Stepwise changes to a minibinder against a DUF1883 domain-containing protein

The target was a DUF1883 domain-containing protein from Bacillota, possibly a single domain of it.

Target sequence: MVQVPYYDNPGGALAVTVELPHAANVYLVDQANFNAHQRGDHFTYFGGHYDESPVTIRVSGAGRWYLIAENGSGEQYRYTWSK

Starting binder sequence: VPPPSRYNNFAFFEFGGRPYPIGGRSPEEARRNAERFVRVVEGMSRRVLEDLLENLERILANLRDLLDVEDREVVRANIAAVERIQRRIRALLA

Structure prediction before any mutation:
Amino acid sequence: MVQVPYYDNPGGALAVTVELPHAANVYLVDQANFNAHQRGDHFTYFGGHYDESPVTIRVSGAGRWYLIAENGSGEQYRYTWSK
Amino acid sequence: VPPPSRYNNFAFFEFGGRPYPIGGRSPEEARRNAERFVRVVEGMSRRVLEDLLENLERILANLRDLLDVEDREVVRANIAAVERIQRRIRALLA
């Protein structure tokens, strides 16, 4: 089972930069929207479908932020959190 | 051809298996998408509207942080788009 990458943000702006080898859907979601996504419910996200690399997604707010990428293995992309 | 902007300064709402943009890459796109989305929220249940209103506050916080790092005209248009949607939702919940 591949664990979903996350960052515990103390507050303020947070960015993630993702290096994609192939076109992919990339979502950045807070805890509530991650839970909603896992249930198949409505949710909000930052990001979308990308066919270029690198991609930077920026959010703001305290709490845990999850990075969801549409590939089955973590080996096919790299990511870096930055403040 | 160089890639477009590396930043996404607006959010999406996934509802009924479809993504709805809450904002846009230009002031005109932001306004048009807000007008469309206002009609979509009119059909949502109270639970969905309340959840969405909470998410819109977080989206606004993100946009305000972008005023200093992105195209200010586009970011202001996206802020206005979110505020328009919030006003509609608050009216529906009243």

All structures and binding outcomes here are computed predictions, with no affinity measurements behind them.

1. N8D and E70P together had a neutral predicted effect. In the binder's first strand, N8 had hydrogen-bonded to the backbone of target G47, whereas D8 only grazed target Y50 and T56 to R58. Binder loop position 70 made no lasting contact either way. The starting design remained the parent, the best design so far.

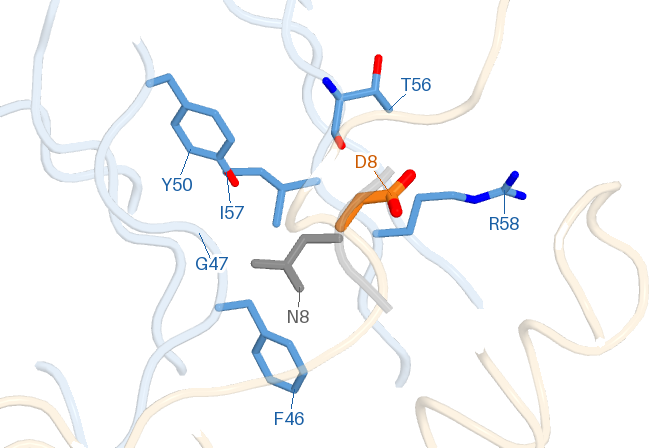
N8D near target G47, Y50 and T56, with the old side chain gray, the new one orange and target residues blue. These views use one predicted model apiece and draw its polar contacts as dashes; a bond that most other predictions lack is treated as absent in the text.

2. The predicted effect of N8H, D51Q, L52H and A61L was negative, and they were dropped. The binder could not be placed reliably, so its new contacts were unknown. One possible cost was replacing binder D51, in the second helix, which had hydrogen-bonded to target H42.

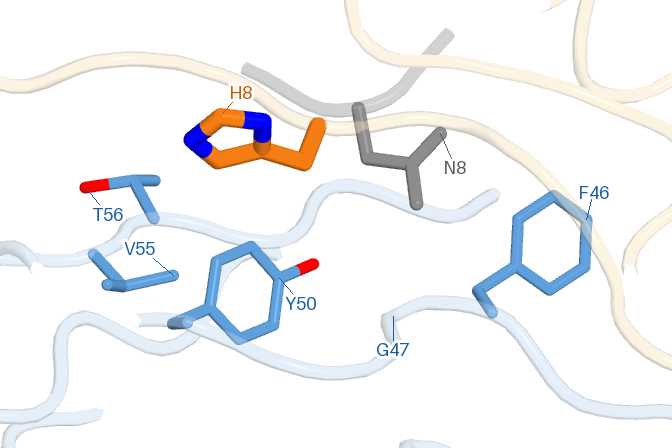
N8H with target F46, G47, Y50 and T56.

3. R58V and A61I, both in the second helix, made no appreciable predicted difference, and the parent stayed. Binder R58 had formed a salt bridge with target D30 and rested against target W65; valine merely brushed D30. Binder I61 made no stable contact. That salt bridge therefore appeared dispensable.

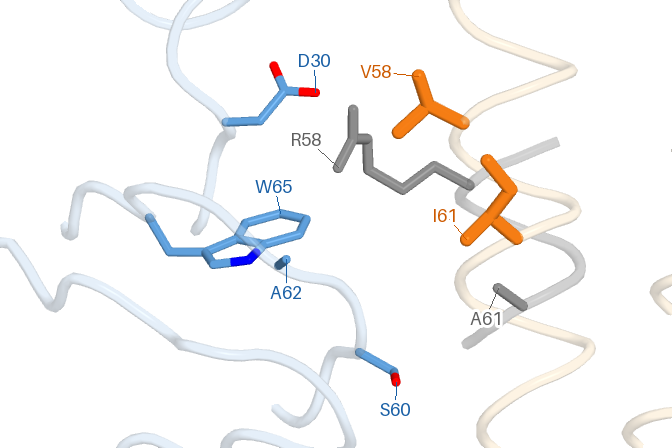
R58V and A61I with target D30, S60 and W65.

4. For P4R, N8M, R47N and N55T, the predicted effect was negative. Binder M8 lost the hydrogen bond to target G47, and N47 the salt bridge to target D41. Binder T55 still touched target T44 but no longer hydrogen-bonded to it or to N33. The binder also shifted, perhaps for lack of these polar anchors, and the parent was kept.

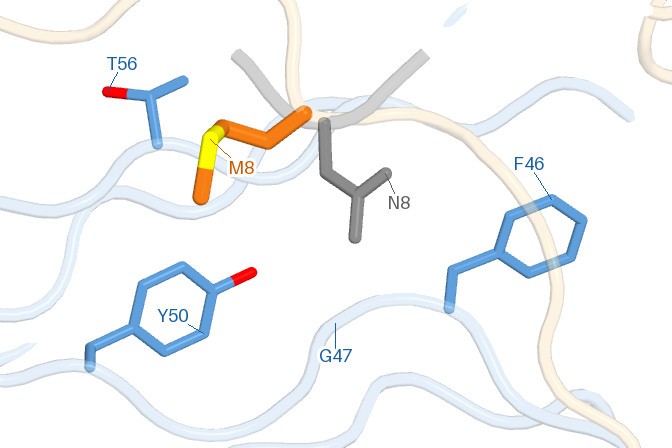
N8M with target F46, G47, Y50 and T56.

5. F12Y and E14H had a positive predicted effect and entered the parent. Both lay in the second strand and kept their backbone hydrogen bonds to target Y45 and F43, respectively. Binder Y12 now also reached target G47, and H14 reached target Y45. The new rings probably covered this aromatic stretch of the target more fully, though their contributions could not be separated.

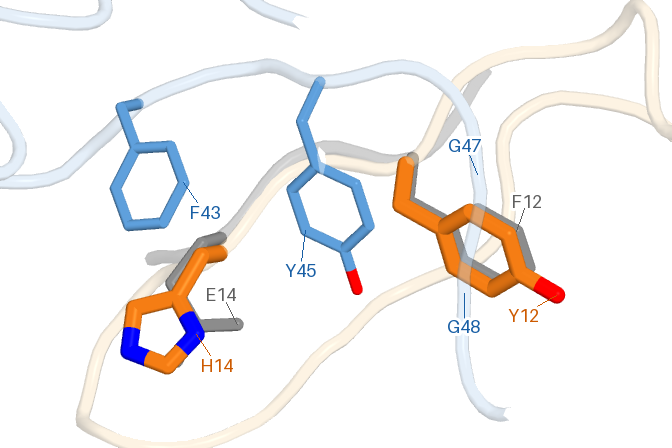
F12Y and E14H with target F43, Y45 and G47.

6. Combining S5P, A11L, Y12F and F15V gave a negative predicted effect, so none was retained. Proline, which cannot donate a hydrogen bond, removed the one from binder S5 to the backbone of target P54. Binder F12 touched target G48 instead of G47, while L11 and V15 kept their positions' contacts with target F46 and H42. Nearby contacts were both gained and lost, leaving no single clear cause.

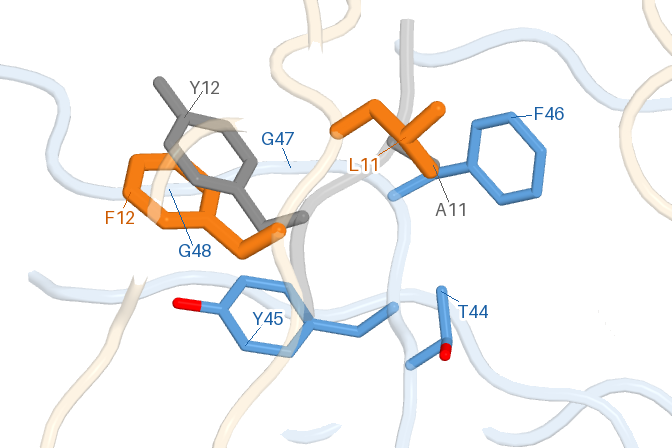
Y12F and A11L with target Y45, F46, G47 and G48.

7. With N62S and L63Y, the predicted effect was positive, making this the new parent. In the second helix, S62 preserved asparagine's hydrogen bond to the backbone of target S60 and touched target V59 as well as F46. Binder Y63 reached target F46, where leucine had made no lasting contact. A small polar residue beside an aromatic one may have fitted better around that ring.

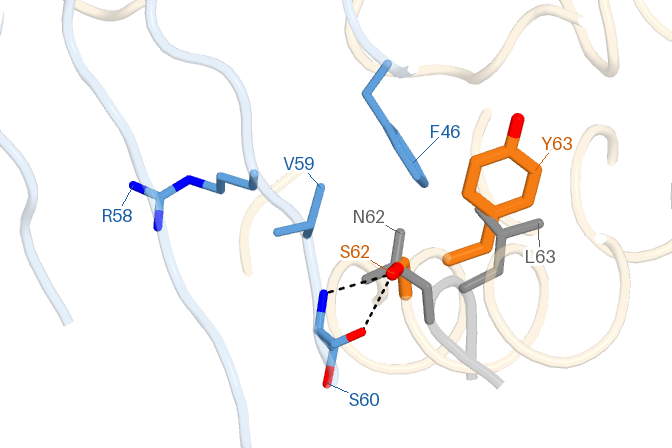
N62S and L63Y with target F46, V59 and S60.

8. A11L and R47Q produced a strongly negative predicted effect and were discarded. Uncharged glutamine gave up the salt bridge to target D41. Binder L11 touched target T44 in addition to F46, and the first strand gained contacts, but these did not compensate. The lost charge pair, crowding by leucine, or both could have been responsible.

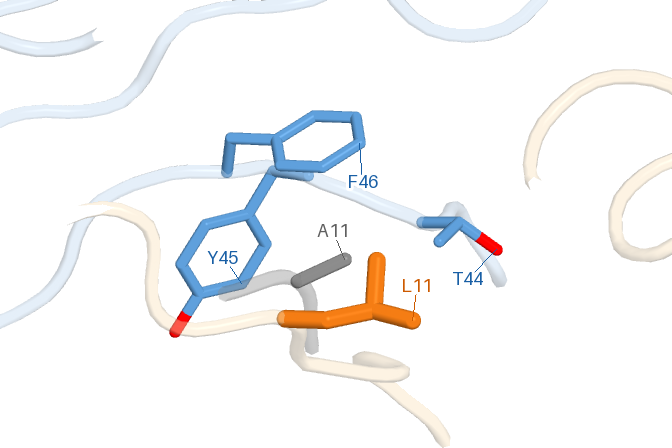
A11L with target T44, Y45 and F46.

9. The predicted effect of A11I, F13L, H14E and E70Y was strongly negative, leaving the parent in place. Binder F13 had spanned target H42, F43 and T44, whereas leucine reached only T44. Binder I11 lost contact with target F46, E14 kept the backbone pairing with target F43, and Y70 only skimmed the surface. Poorer packing along the second strand was a plausible cause.

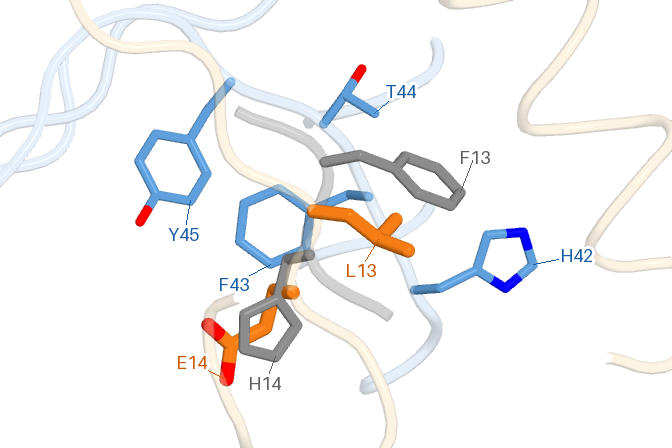
F13L and H14E with target H42, F43, T44 and Y45.

10. P4S and S62N were negative in predicted effect and were not kept. Binder position 4 had no stable contact before or after, which pointed toward position 62. Asparagine still hydrogen-bonded to the backbone of target S60, but both it and binder D65 lost their packing against that residue. The shorter serine may have let the helix sit more snugly.

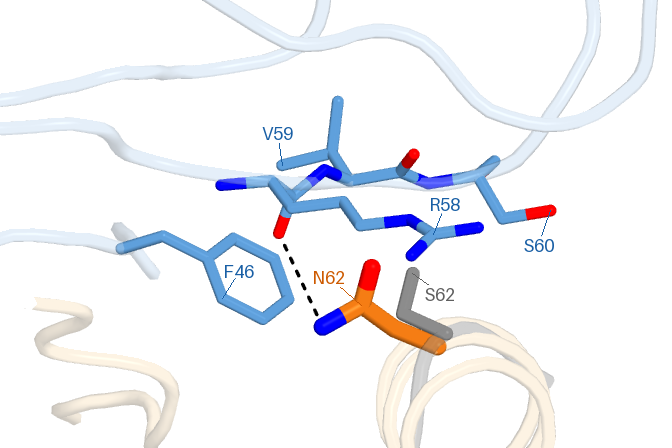
S62N with target F46, V59 and S60.

11. Y7E, P19D, D65G and V69E brought a positive predicted effect, and all four were carried forward. Binder Y7 had made no lasting contact in the parent; E7 lay against target T56 and formed a salt bridge with target R58. In the third strand, D19 gained a hydrogen bond to target Y45, while E69 in the second helix reached target A13. These gains apparently outweighed the loss of binder D65's hydrogen bond to target S60.

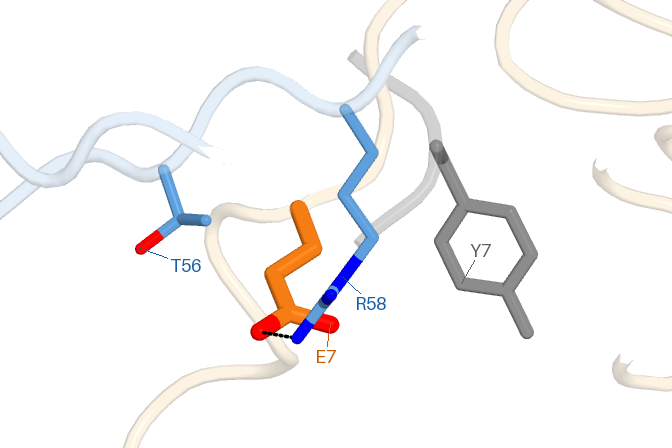
Y7E with target T56 and R58, the old binder overlaid on the new pose.

12. For F13N, H14L, N55Y and G65S, the predicted effect was strongly negative, and the parent stood. Binder N13 hydrogen-bonded to target T44 but gave up phenylalanine's broad packing across H42 to T44. The bulkier binder Y55 touched target D30, N33 and T44 without asparagine's hydrogen bond to N33. Binder D51 also lost hold of target H42, suggesting that this whole patch had loosened.

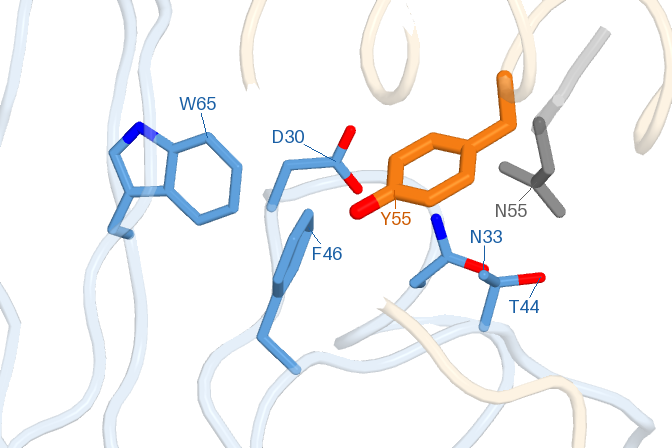
N55Y with target D30, N33 and T44.

13. E7Q, Y12I, D51P and G65N had a large negative predicted effect and were rejected. Binder Q7 lost the salt bridge to target R58, I12 the contact with target G47, and P51 the hydrogen bond to target H42. Proline may also have distorted the second helix. A hydrogen bond from binder N65 to target S60 did not make up the difference.

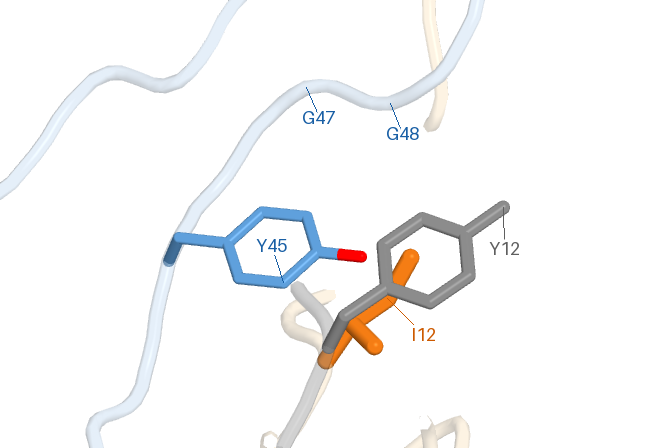
Y12I with target Y45, G47 and G48.

14. The predicted effect of E54A and R72P was neutral, so the parent was unchanged. Neither position, in the second and third helices respectively, contacted the target consistently before or after. Elsewhere, binder E70 gained a salt bridge to target R58 while some packing on target T56 and F46 disappeared.

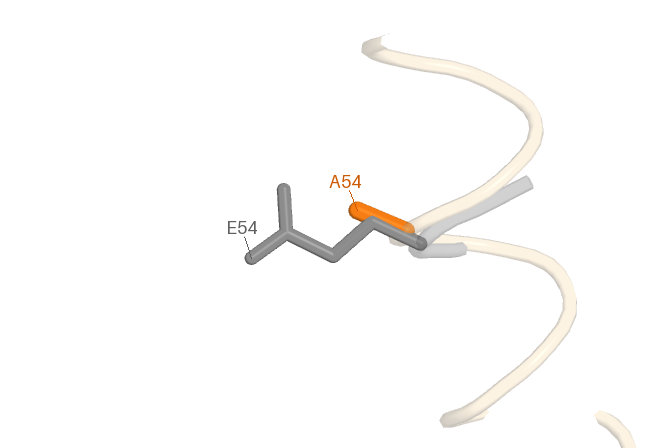
E54A, with no target residue near enough to be drawn.

15. Together, P4D, N8D, E35A and R72P gave a positive predicted effect and formed the new parent. Of these, only D8 contacted the target. Where binder N8 had held no stable contact, it hydrogen-bonded to target Y50 and paired backbone to backbone with target T56 and R58. Binder R6 added a backbone pairing with target P54. Fuller strand pairing was the likely benefit, but N8D had made no such bonds in the neutral step 1, so its value seemed to depend on the surrounding sequence.

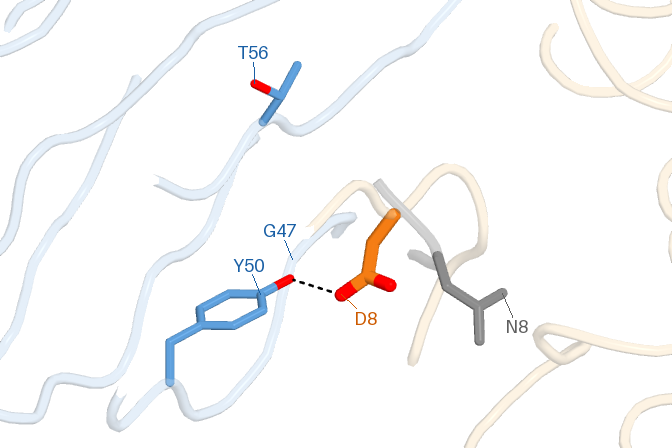
N8D with target G47, Y50 and T56.

16. S5W and S62L were strongly negative in predicted effect, and both were dropped. Binder W5 lost serine's contact with target P54, and neighboring R6 lost its backbone bonds to target P54 and T56. Binder L62 reached target W65, but its nonpolar side chain could not hydrogen-bond to target S60. Added bulk seemed a poor trade for these bonds.

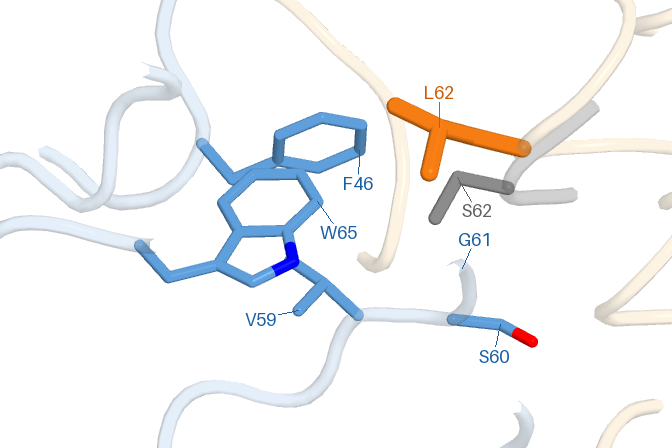
S62L with target F46, S60 and W65.

17. With V48N and S62N, the predicted effect was negative, and the parent was retained. Binder N48 replaced valine's packing against target H42 with a hydrogen bond. Nearby, binder R47 lost its salt bridge to target D41, and F13 its contact with target F43. Binder N62 kept the bond to target S60 and added packing, so the contacts pointed more toward position 48, although S62N had also featured in the negative step 10.

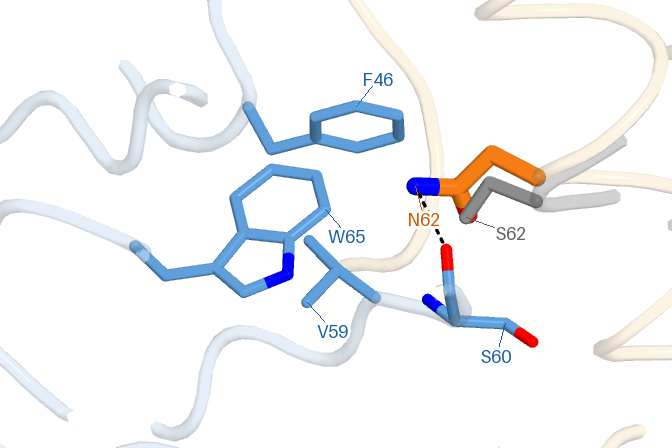
S62N with target F46, V59, S60 and W65.

The best design overall came from step 15 and combined the changes of steps 5, 7, 11 and 15. Relative to the start, their predicted effect was strongly positive, and the interface was modelled with confidence.

Final binder sequence: VPPDSREDNFAYFHFGGRDYPIGGRSPEEARRNAARFVRVVEGMSRRVLEDLLENLERILASYRGLLDEEDPEVVRANIAAVERIQRRIRALLA

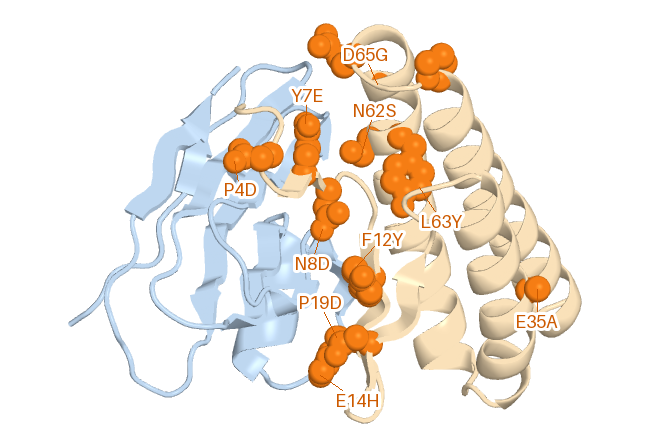
The final complex, with the target pale blue, the binder pale orange and side chains that differ from the start as orange spheres.

Against this target, the predictions favored a binder that paired with two target strands. Binder residues 6 to 8 ran along target P54 to R58, with acidic side chains at 7 and 8 for target R58 and Y50. Binder residues 11 to 14 ran along target H42 to G47, where the preference was for a small A11 followed by the rings of Y12, F13 and H14, with binder D19 hydrogen-bonding to target Y45. In the binder's second helix, the predictions favored positively charged R47 for target D41, nonpolar V48 and hydrogen-bonding D51 for target H42, polar N55 for target N33, and small, polar S62 for the backbone of target S60.

Because changes always came in groups, these preferences are inferences. With that caution, the predictions argued against enlarging binder positions 5, 11 or 62, removing the rings at 12 or 13, and giving up the charges at 47 or 51.